The target was the Ner winged helix-turn-helix DNA-binding domain-containing protein from Desulfurobacteriaceae, possibly a single domain of it. The binder was a nanobody, numbered here sequentially along the chain rather than by an antibody scheme. Every structure described below was modelled, and every effect on binding is a computed interface estimate, not a laboratory result.

Target: MIAKTSTRRYFGKNKAKRIKRIILQKYPTLKALAQELEVNPNTLRGVVNGTVFSRRIARLIEERVGEKLFPYTQAGGEK

Starting nanobody: DVQLVESGGGLVQPGGSLRLSCAASESIFRKHFMAWYRQGPGEQRELVAVIFLDGSTEYADSVKGRFTISRDNAKNMVYLLMSNLRPEDTAVYYCNRRSNGPWGQGTQVTVSS

This is the structural model for those sequences.
């Protein structure tokens, strides 16, 4: 399923850097956030980096940091 | 509710050692990673070390090989063993789960010749 010839991105690297910076203001590492959310740390890194799509994980992250971060969790965006 | 109490800091010569202790409430400590942070004069607070539930650890590059984080789950304690201390390790040291607080008073470590 994920064996692609190139990595698809759901948002750009600048947004990924911003998301990571905001998370790390509250958590010591991405692995720490993954442990708190009880999700696979590799999957969470992919969601934060923009290479894995998960509305569920993205919304869990936004709840914990208190900010809208991901373009695909916006109300009415892709609807 | 008492959340976090750091202790064990002091004045030490370069090359010396100290062991910091953190007493945490069971609600903070249990089932969660724990971390040490430090804030030097005029600096932002930075991560020093993390210990996860499975006992795995991660360290800031500046302290790898010199500092060891450990935990005692029976006592709700986290420790930071600091060896080969350098003047740049001078800071107030804090333990916590997260990077955004709440913070205890911290414990001052001063490394001075």
């Amino acid at each position: 399923m994920i064996a692609k010839t190139s990595t698809r991105r759901y948002f750009g690297k600048n947004k990924a850097k911003r998301i990571k910076r905001i998370i790390l203001q509250k958590y010591p590492t991405l692995k720490a956030l993954a442990q708190e959310l009880e999700v696979n740390p590799n999957t969470l890194r992919g969601v934060v980096n923009g290479t894995v799509f998960s509305r569920r994980i993205a919304r869990l992250i936004e709840e914990r940091v208190g900010e809208k971060l991901f373009p695909y969790t916006q109300a009415g965006g892709e609807k | 509710d008492v959340q976090l109490v750091e202790s064990g800091g002091g004045l030490v010569q370069p090359g010396g050692s100290l062991r910091l202790s953190c007493a945490a409430s069971e609600s903070i400590f249990r089932k969660h990673f724990m971390a040490w942070y430090r804030q030097g004069p005029g600096e932002q607070r930075e991560l020093v070390a993390v210990i996860f539930l499975d006992g795995s650890t991660e360290y800031a590059d500046s302290v790898k090989g010199r500092f060891t984080i450990s935990r005692d789950n029976a006592k709700n304690m986290v420790y930071l063993l600091m060896s080969n201390l350098r003047p740049e390790d001078t800071a107030v040291y804090y333990c916590n789960r997260r990077s955004n607080g709440p913070w205890g008073q911290g414990t001052q470590v001063t490394v001075s010749s």

The starting design sat across two target helices and the loop joining them. From CDR1, binder Phe33 and Ala35 packed against target Pro28 in that loop, with Phe33 also reaching Ala32; framework Leu47 and CDR2 Val50 met the same proline. Further along CDR2, Phe52 lay over target Lys31, Ala32 and Gln35, Leu53 packed on Gln35, and Ser56 hydrogen-bonded to Lys31. In CDR3, Arg98 packed on and hydrogen-bonded to target Tyr27 and formed a salt bridge with Glu36, while Ser99 and Asn100 covered Lys26. Each design below carried one substitution, made on the incumbent, meaning the best design so far.

### Design 1: F52V

F52V was a predicted loss for binding, plain in size. Phe52, in CDR2, had spread over target Lys31, Ala32 and Gln35. The model could not place Val52 with confidence, so none of those contacts could be relied on. Valine is smaller and not aromatic, and it probably covered too little of this surface. The starting design remained the incumbent.

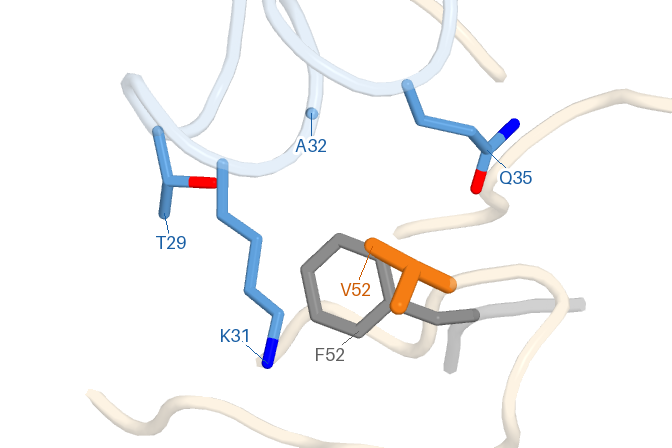
Close-up of F52V near target Thr29, Lys31, Ala32 and Gln35, with the old side chain gray, the new one orange and the target's residues blue. In every panel, a dashed line is a polar contact in that particular model; some don't hold up in repeat predictions, and the text doesn't count them.

### Design 2: F52Y

In silico, F52Y should raise affinity for the target, by a plain margin. Tyr52 kept the packing on target Lys31 and Ala32 and added a hydrogen bond to Thr29. Its direct packing on Gln35 was gone, but the backbone of neighboring Leu53 now hydrogen-bonded to that residue. The likely benefit was a polar hydroxyl on a ring that still covered the helix. F52Y was carried forward, and this design became the incumbent.

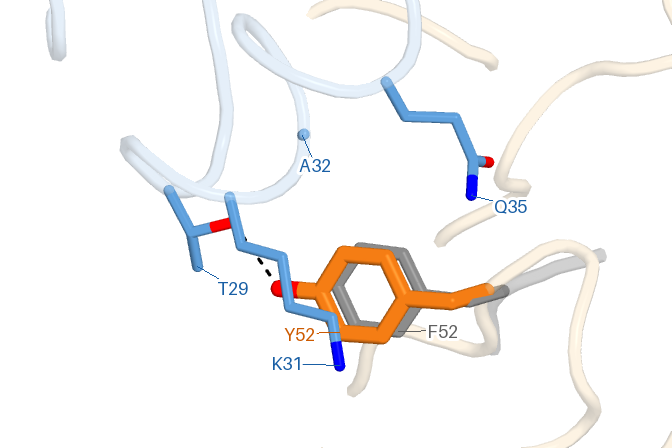
Close-up of F52Y near target Thr29, Lys31, Ala32 and Gln35.

### Design 3: H32S

The predicted binding call for H32S against the target was a gain, again a plain one. Position 32, in CDR1, made only a marginal contact with target Gln35, and serine left that unchanged. The visible difference lay elsewhere: binder Arg97, in CDR3, now formed a salt bridge with target Glu36. That pairing of opposite charges may account for the gain, though the link to position 32 is indirect. H32S joined F52Y in the new incumbent.

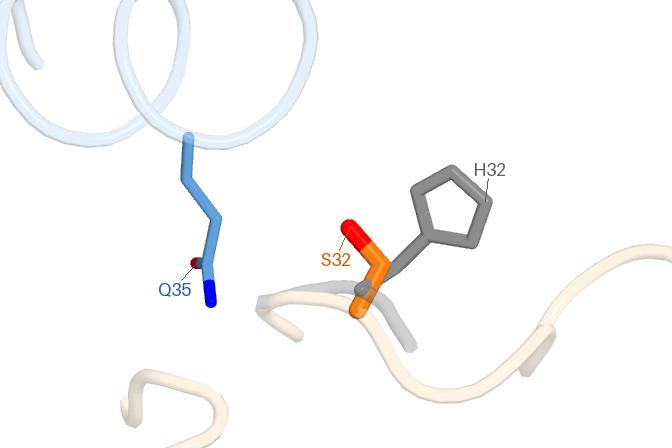
Close-up of H32S near target Gln35.

### Design 4: Y52F

Relative to the incumbent, Y52F was likely detrimental to binding the target, according to the model. It put back the original phenylalanine, now alongside Ser32. The ring still packed on target Lys31 and Ala32, but the hydrogen bond to Thr29 disappeared. Since phenylalanine is tyrosine without the hydroxyl, that lost polar contact is the probable reason for a plain drop. Tyr52 stayed.

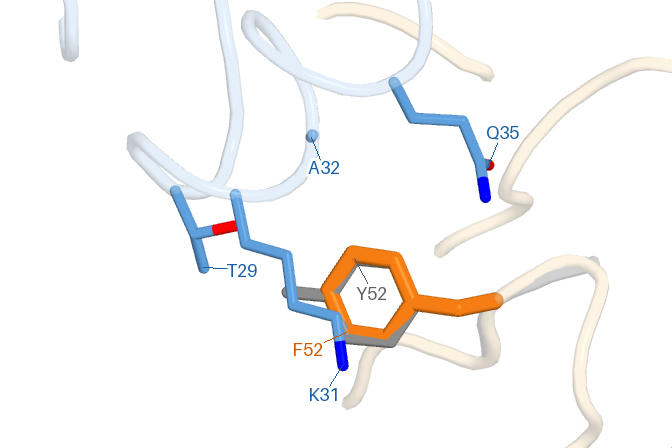
Close-up of Y52F near target Thr29, Lys31, Ala32 and Gln35.

### Design 5: Y52G

The way I see it, Y52G was a loss for predicted binding, and a large one. Tyr52 had packed on target Lys31 and Ala32 and hydrogen-bonded to Thr29. Glycine has no side chain to do either, and the model gave it no dependable placement. An empty position here presumably left the helix surface uncovered. The incumbent was unchanged.

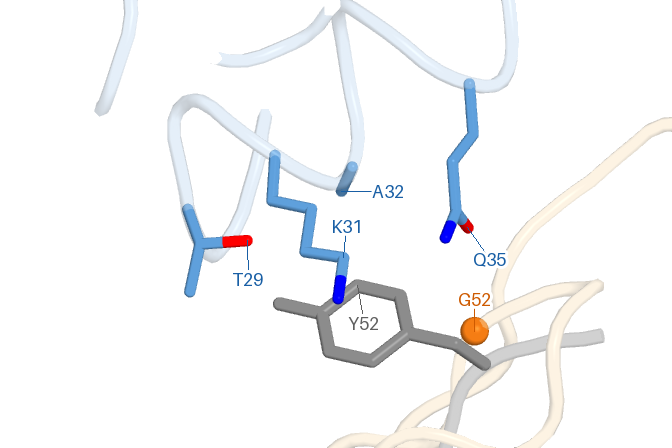
Close-up of Y52G near target Thr29, Lys31, Ala32 and Gln35.

### Design 6: N100V

Predicted binding change for N100V: none worth counting. Asn100, in CDR3, packed on target Lys26, and Val100 did the same. The backbone of binder Phe33 also picked up a hydrogen bond to target Gln35, without a visible improvement in the prediction. Contact with Lys26 at this position apparently did not depend on a polar side chain. With nothing gained, Asn100 was kept.

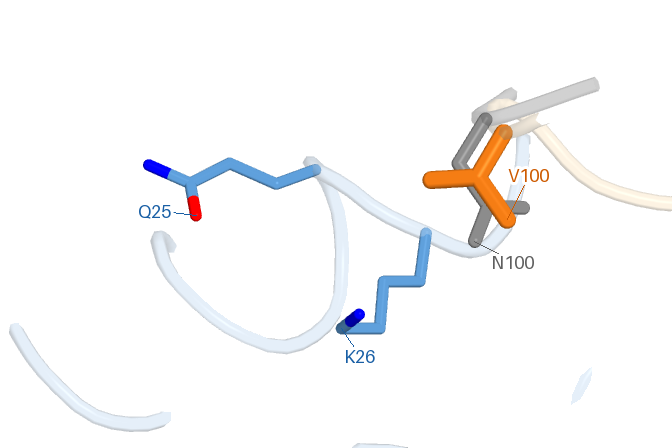
Close-up of N100V near target Gln25 and Lys26.

### Design 7: Y52W

Y52W was a large loss for binding in the model's estimate. Tryptophan is aromatic like tyrosine, but bulkier, and the model could not settle it against the target. The packing on Lys31 and Ala32 and the hydrogen bond to Thr29 were no longer dependable. Excess size is a plausible cause, and the result suggests that aromatic character alone was not enough here. Tyr52 remained in the incumbent.

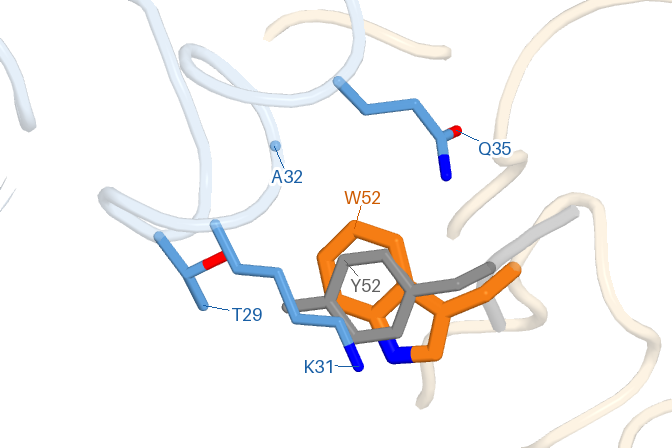
Close-up of Y52W near target Thr29, Lys31, Ala32 and Gln35.

### Design 8: R98S

In silico, R98S should lower affinity for the target, by a plain margin. Arg98, in CDR3, had packed on and hydrogen-bonded to target Tyr27 and paired with Glu36, although it also lay near the like-charged Arg64. Ser98 instead hydrogen-bonded to the backbone of Lys26, and binder Phe33 gained packing on Glu36. Those contacts probably did not make up for what a small, uncharged side chain gave away. Arg98 was retained.

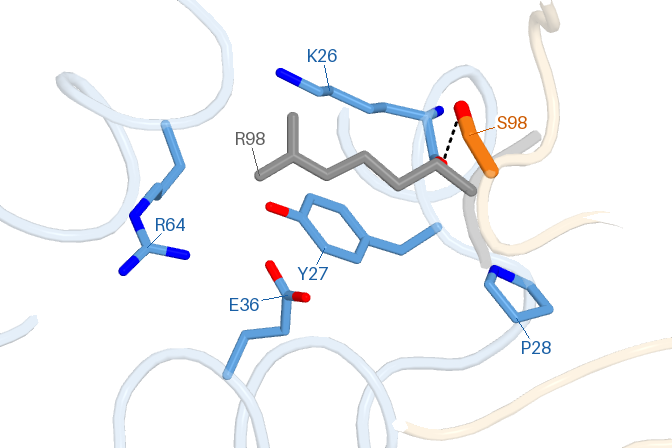
Close-up of R98S near target Lys26, Tyr27, Pro28, Glu36 and Arg64.

### Design 9: F33N

The computed binding call for F33N against the target was a large loss. Phe33, in CDR1, packed on target Tyr27, Pro28 and Ala32, a largely nonpolar patch where the loop meets the second helix. Asn33 had no reliable placement there. A smaller, polar side chain is a likely mismatch for that patch. The incumbent kept Phe33.

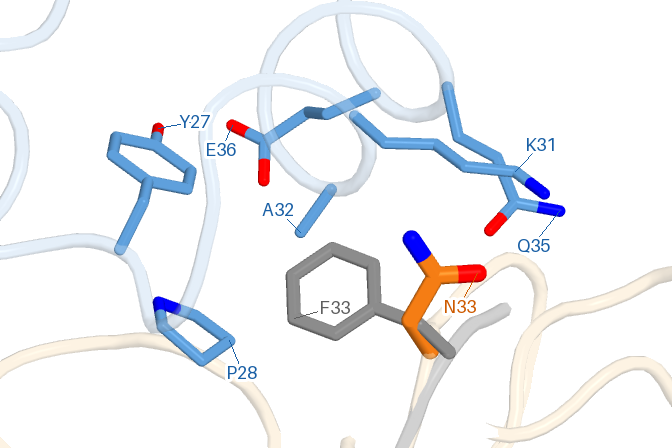
Close-up of F33N, laid onto the earlier design's pose, near target Tyr27, Pro28, Lys31, Ala32, Gln35 and Glu36.

### Design 10: Y52R

Y52R was likely, relative to the incumbent, to be strongly detrimental to binding the target. It replaced the neutral ring of Tyr52 with a long, positively charged chain beside target Lys31. The model found no trustworthy position for it, and the contacts with Thr29, Lys31 and Ala32 could not be counted on. Repulsion between like charges may have contributed, along with the loss of the ring. Tyr52 held its place.

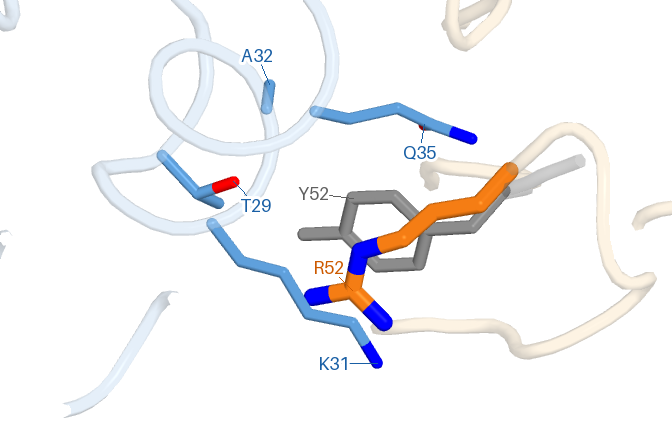
Close-up of Y52R, laid onto the earlier design's pose, near target Thr29, Lys31, Ala32 and Gln35.

### Design 11: S56M

As I read the prediction, S56M was a loss for binding, plain rather than large. Ser56, in CDR2, hydrogen-bonded to target Lys31. Met56 only grazed that lysine. Methionine's nonpolar side chain could not replace the hydrogen bond, which probably explains the drop. Ser56 stayed in the incumbent.

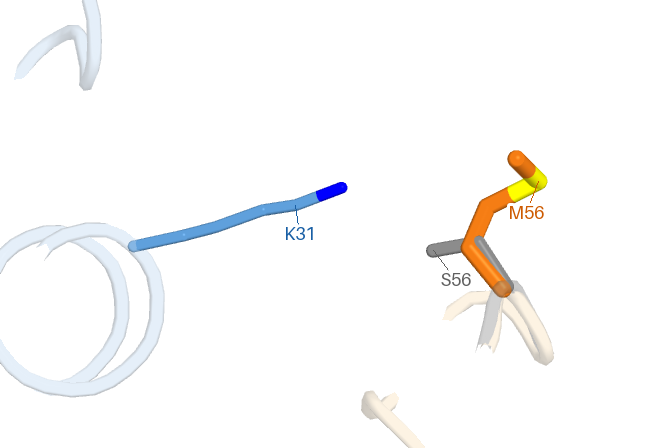
Close-up of S56M near target Lys31.

### Design 12: R98Y

Predicted binding change for R98Y: a large increase. Arg98 had held target Tyr27 by packing and a hydrogen bond, and Glu36 by a salt bridge, with Arg64 close by. Tyr98 packed on Lys26, Tyr27 and Glu36 and hydrogen-bonded to Glu36. The salt bridge from binder Arg97 to Glu36 was lost, yet the prediction still improved. A neutral aromatic side chain probably suited this mixed surface better, covering more of it without placing positive charge near Arg64. R98Y was carried forward with F52Y and H32S.

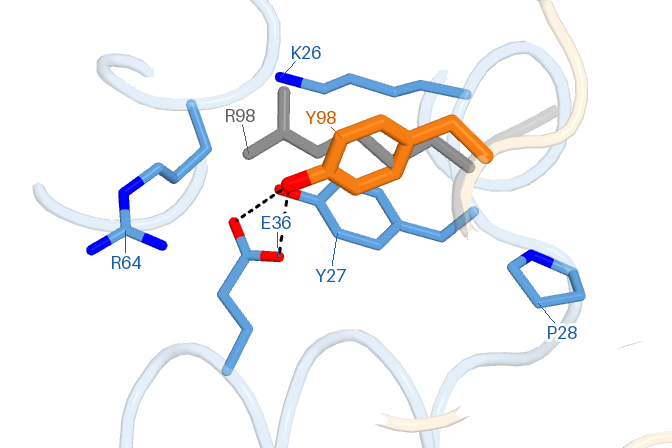
Close-up of R98Y near target Lys26, Tyr27, Pro28, Glu36 and Arg64.

### Design 13: R97Y

R97Y was a predicted loss for binding, of plain size. By this stage Arg97, in CDR3, had only a glancing contact with target Pro28, and Tyr97 had the same. The contacts therefore do not explain the drop. The success of tyrosine at position 98 did not extend to its neighbor, and Arg97 was kept.

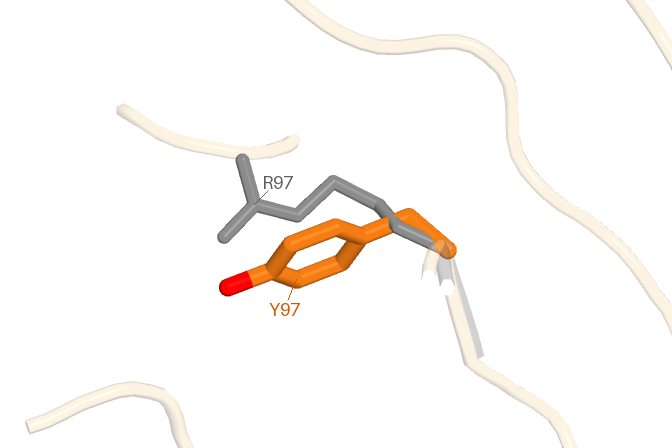
Close-up of R97Y, where no target residue lies close enough to be drawn.

### Design 14: A35I

In silico, A35I should lower affinity for the target substantially. Ala35, in CDR1, packed on target Pro28, and Ile35 still did; binder Tyr52 even gained packing on Gln35. The contact list alone would not have foretold a large loss. Isoleucine is considerably bulkier than alanine, so crowding at this position is a reasonable, though unproven, explanation. Ala35 stayed.

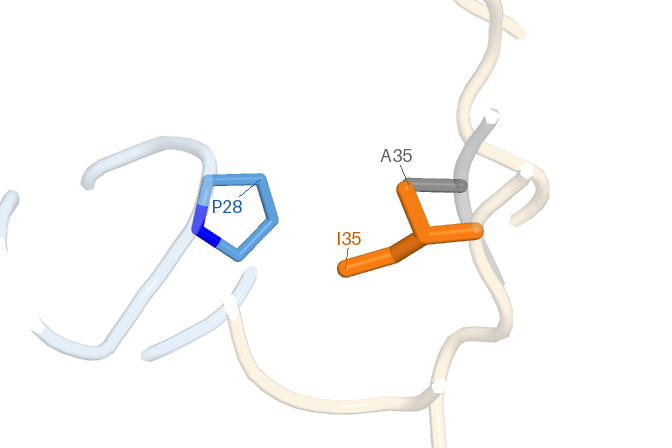
Close-up of A35I near target Pro28.

### Design 15: F33I

The modelled binding call for F33I against the target was a large loss. In this incumbent, Phe33 packed on target Tyr27, Pro28, Ala32 and Gln35. Ile33 kept only Pro28 and Ala32. Binder Val50 also lost its packing on Pro28, while Tyr52 gained some on Gln35. Isoleucine is nonpolar but lacks a ring, so greasiness alone was probably insufficient here. Phe33 remained.

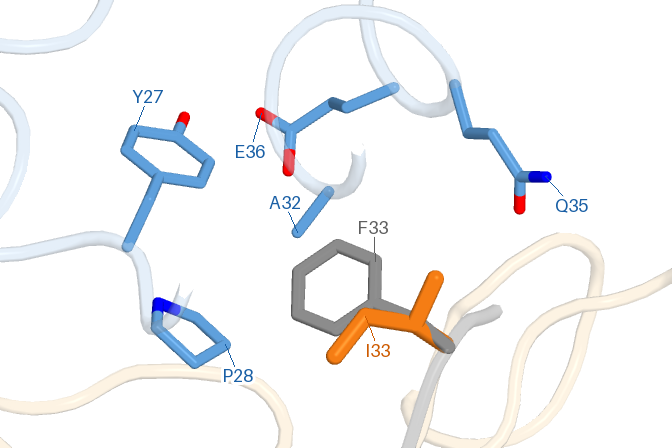
Close-up of F33I near target Tyr27, Pro28, Ala32, Gln35 and Glu36.

### Design 16: E58N

E58N was likely, relative to the incumbent, to be neutral for binding the target. Glu58, late in CDR2, made slight contact with target Thr29 and Lys31, and Asn58 did likewise. Although the substitution removed a negative charge near a lysine, neither side chain formed a firm interaction, which fits the flat prediction. Glu58 was left in place.

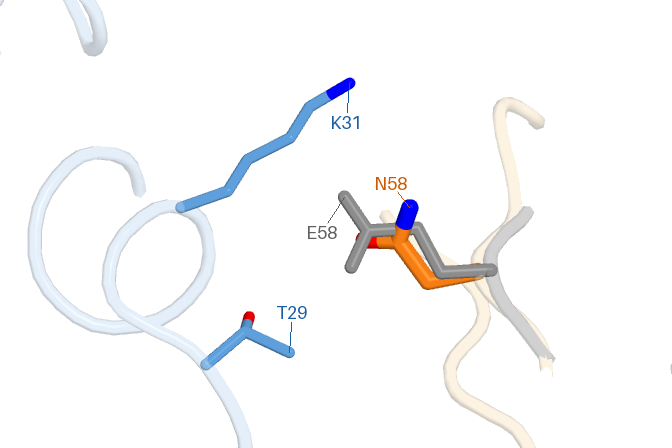
Close-up of E58N near target Thr29 and Lys31.

### Design 17: R30S

To my eye, R30S was a non-event for predicted binding. Arg30, in CDR1, had no steady contact with the target, and neither did Ser30. Removing a positive charge that was not engaged with the target apparently cost nothing and gained nothing. The incumbent carried on with Arg30.

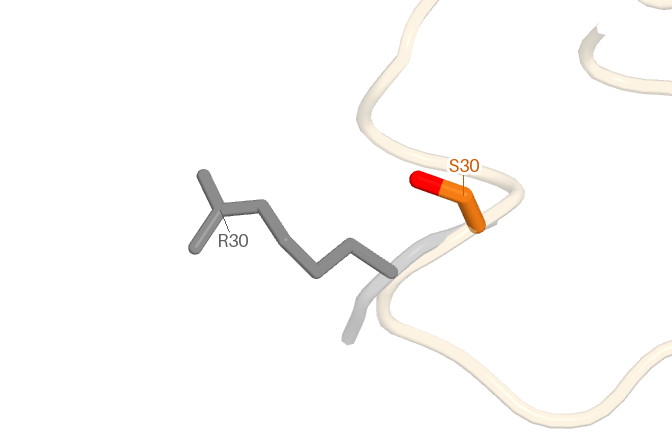
Close-up of R30S, where no target residue lies close enough to be drawn.

### Design 18: Y98G

Predicted binding change for Y98G: a large decrease. Tyr98 had packed on target Lys26, Tyr27 and Glu36 and hydrogen-bonded to Glu36. Gly98 only brushed Lys26. Nearby, Ser99 lost its hydrogen bond to the backbone of Tyr27, while the backbone of Phe33 gained one to Gln35. Losing the whole aromatic side chain is the likeliest cause. Tyr98 was retained.

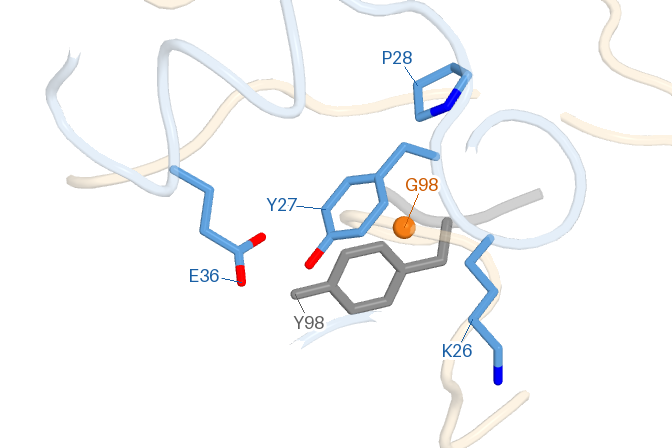
Close-up of Y98G near target Lys26, Tyr27, Pro28 and Glu36.

### Design 19: L53R

L53R was binding-neutral by prediction. Leu53, in CDR2, hydrogen-bonded to target Gln35 through its backbone, and Arg53 preserved that bond. The arginine side chain also packed on Gln35, but this brought no predicted benefit. The backbone contact probably mattered more here than the identity of the side chain. Leu53 stayed, and the incumbent stood.

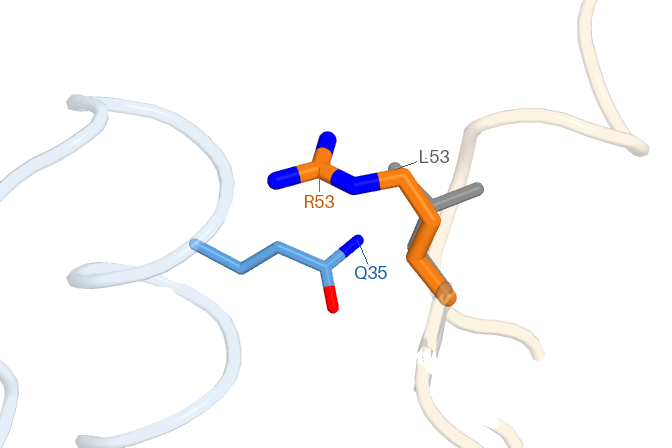
Close-up of L53R near target Gln35.

### The design that stood at the end

The overall best was the design set by R98Y, which combined F52Y, H32S and R98Y. Its predicted binding was far better than that of the starting nanobody, and its modelled interface was confident.

Final nanobody: DVQLVESGGGLVQPGGSLRLSCAASESIFRKSFMAWYRQGPGEQRELVAVIYLDGSTEYADSVKGRFTISRDNAKNMVYLLMSNLRPEDTAVYYCNRYSNGPWGQGTQVTVSS

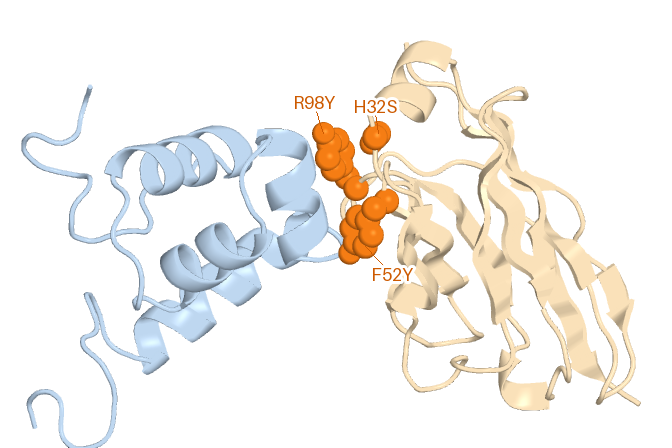
The whole final complex, with the target pale blue, the binder pale orange and the side chains that differ from the start shown as orange spheres.

### What this target wants from a binder

The predictions favored a binder that filled the loop around target Pro28 and reached both flanking helices with well-sized aromatic side chains. At position 33, that meant phenylalanine: polar asparagine and nonpolar but ringless isoleucine were both much worse. Position 35 favored small alanine, and isoleucine there was best avoided.

Position 52 favored tyrosine, which could cover Lys31 and Ala32 while hydrogen-bonding to Thr29. Phenylalanine was the nearest substitute; valine fell below it, and glycine, tryptophan and arginine all fell far below tyrosine. At position 98, tyrosine was favored over arginine, and arginine over serine, while glycine forfeited most of the contact with Lys26, Tyr27 and Glu36. Position 56 favored a small polar serine that could hydrogen-bond to Lys31, rather than methionine.

Serine was favored over histidine at 32 and arginine over tyrosine at 97, but direct contacts do not account for either preference, so both lessons are less certain. Positions 30, 53, 58 and 100 tolerated the single substitution tried at each, which makes them candidates for changes made for other reasons. On this evidence, the things to avoid were empty or poorly filled positions at 33, 52 and 98, extra bulk at 35 and 52, and positive charge at 52, beside Lys31.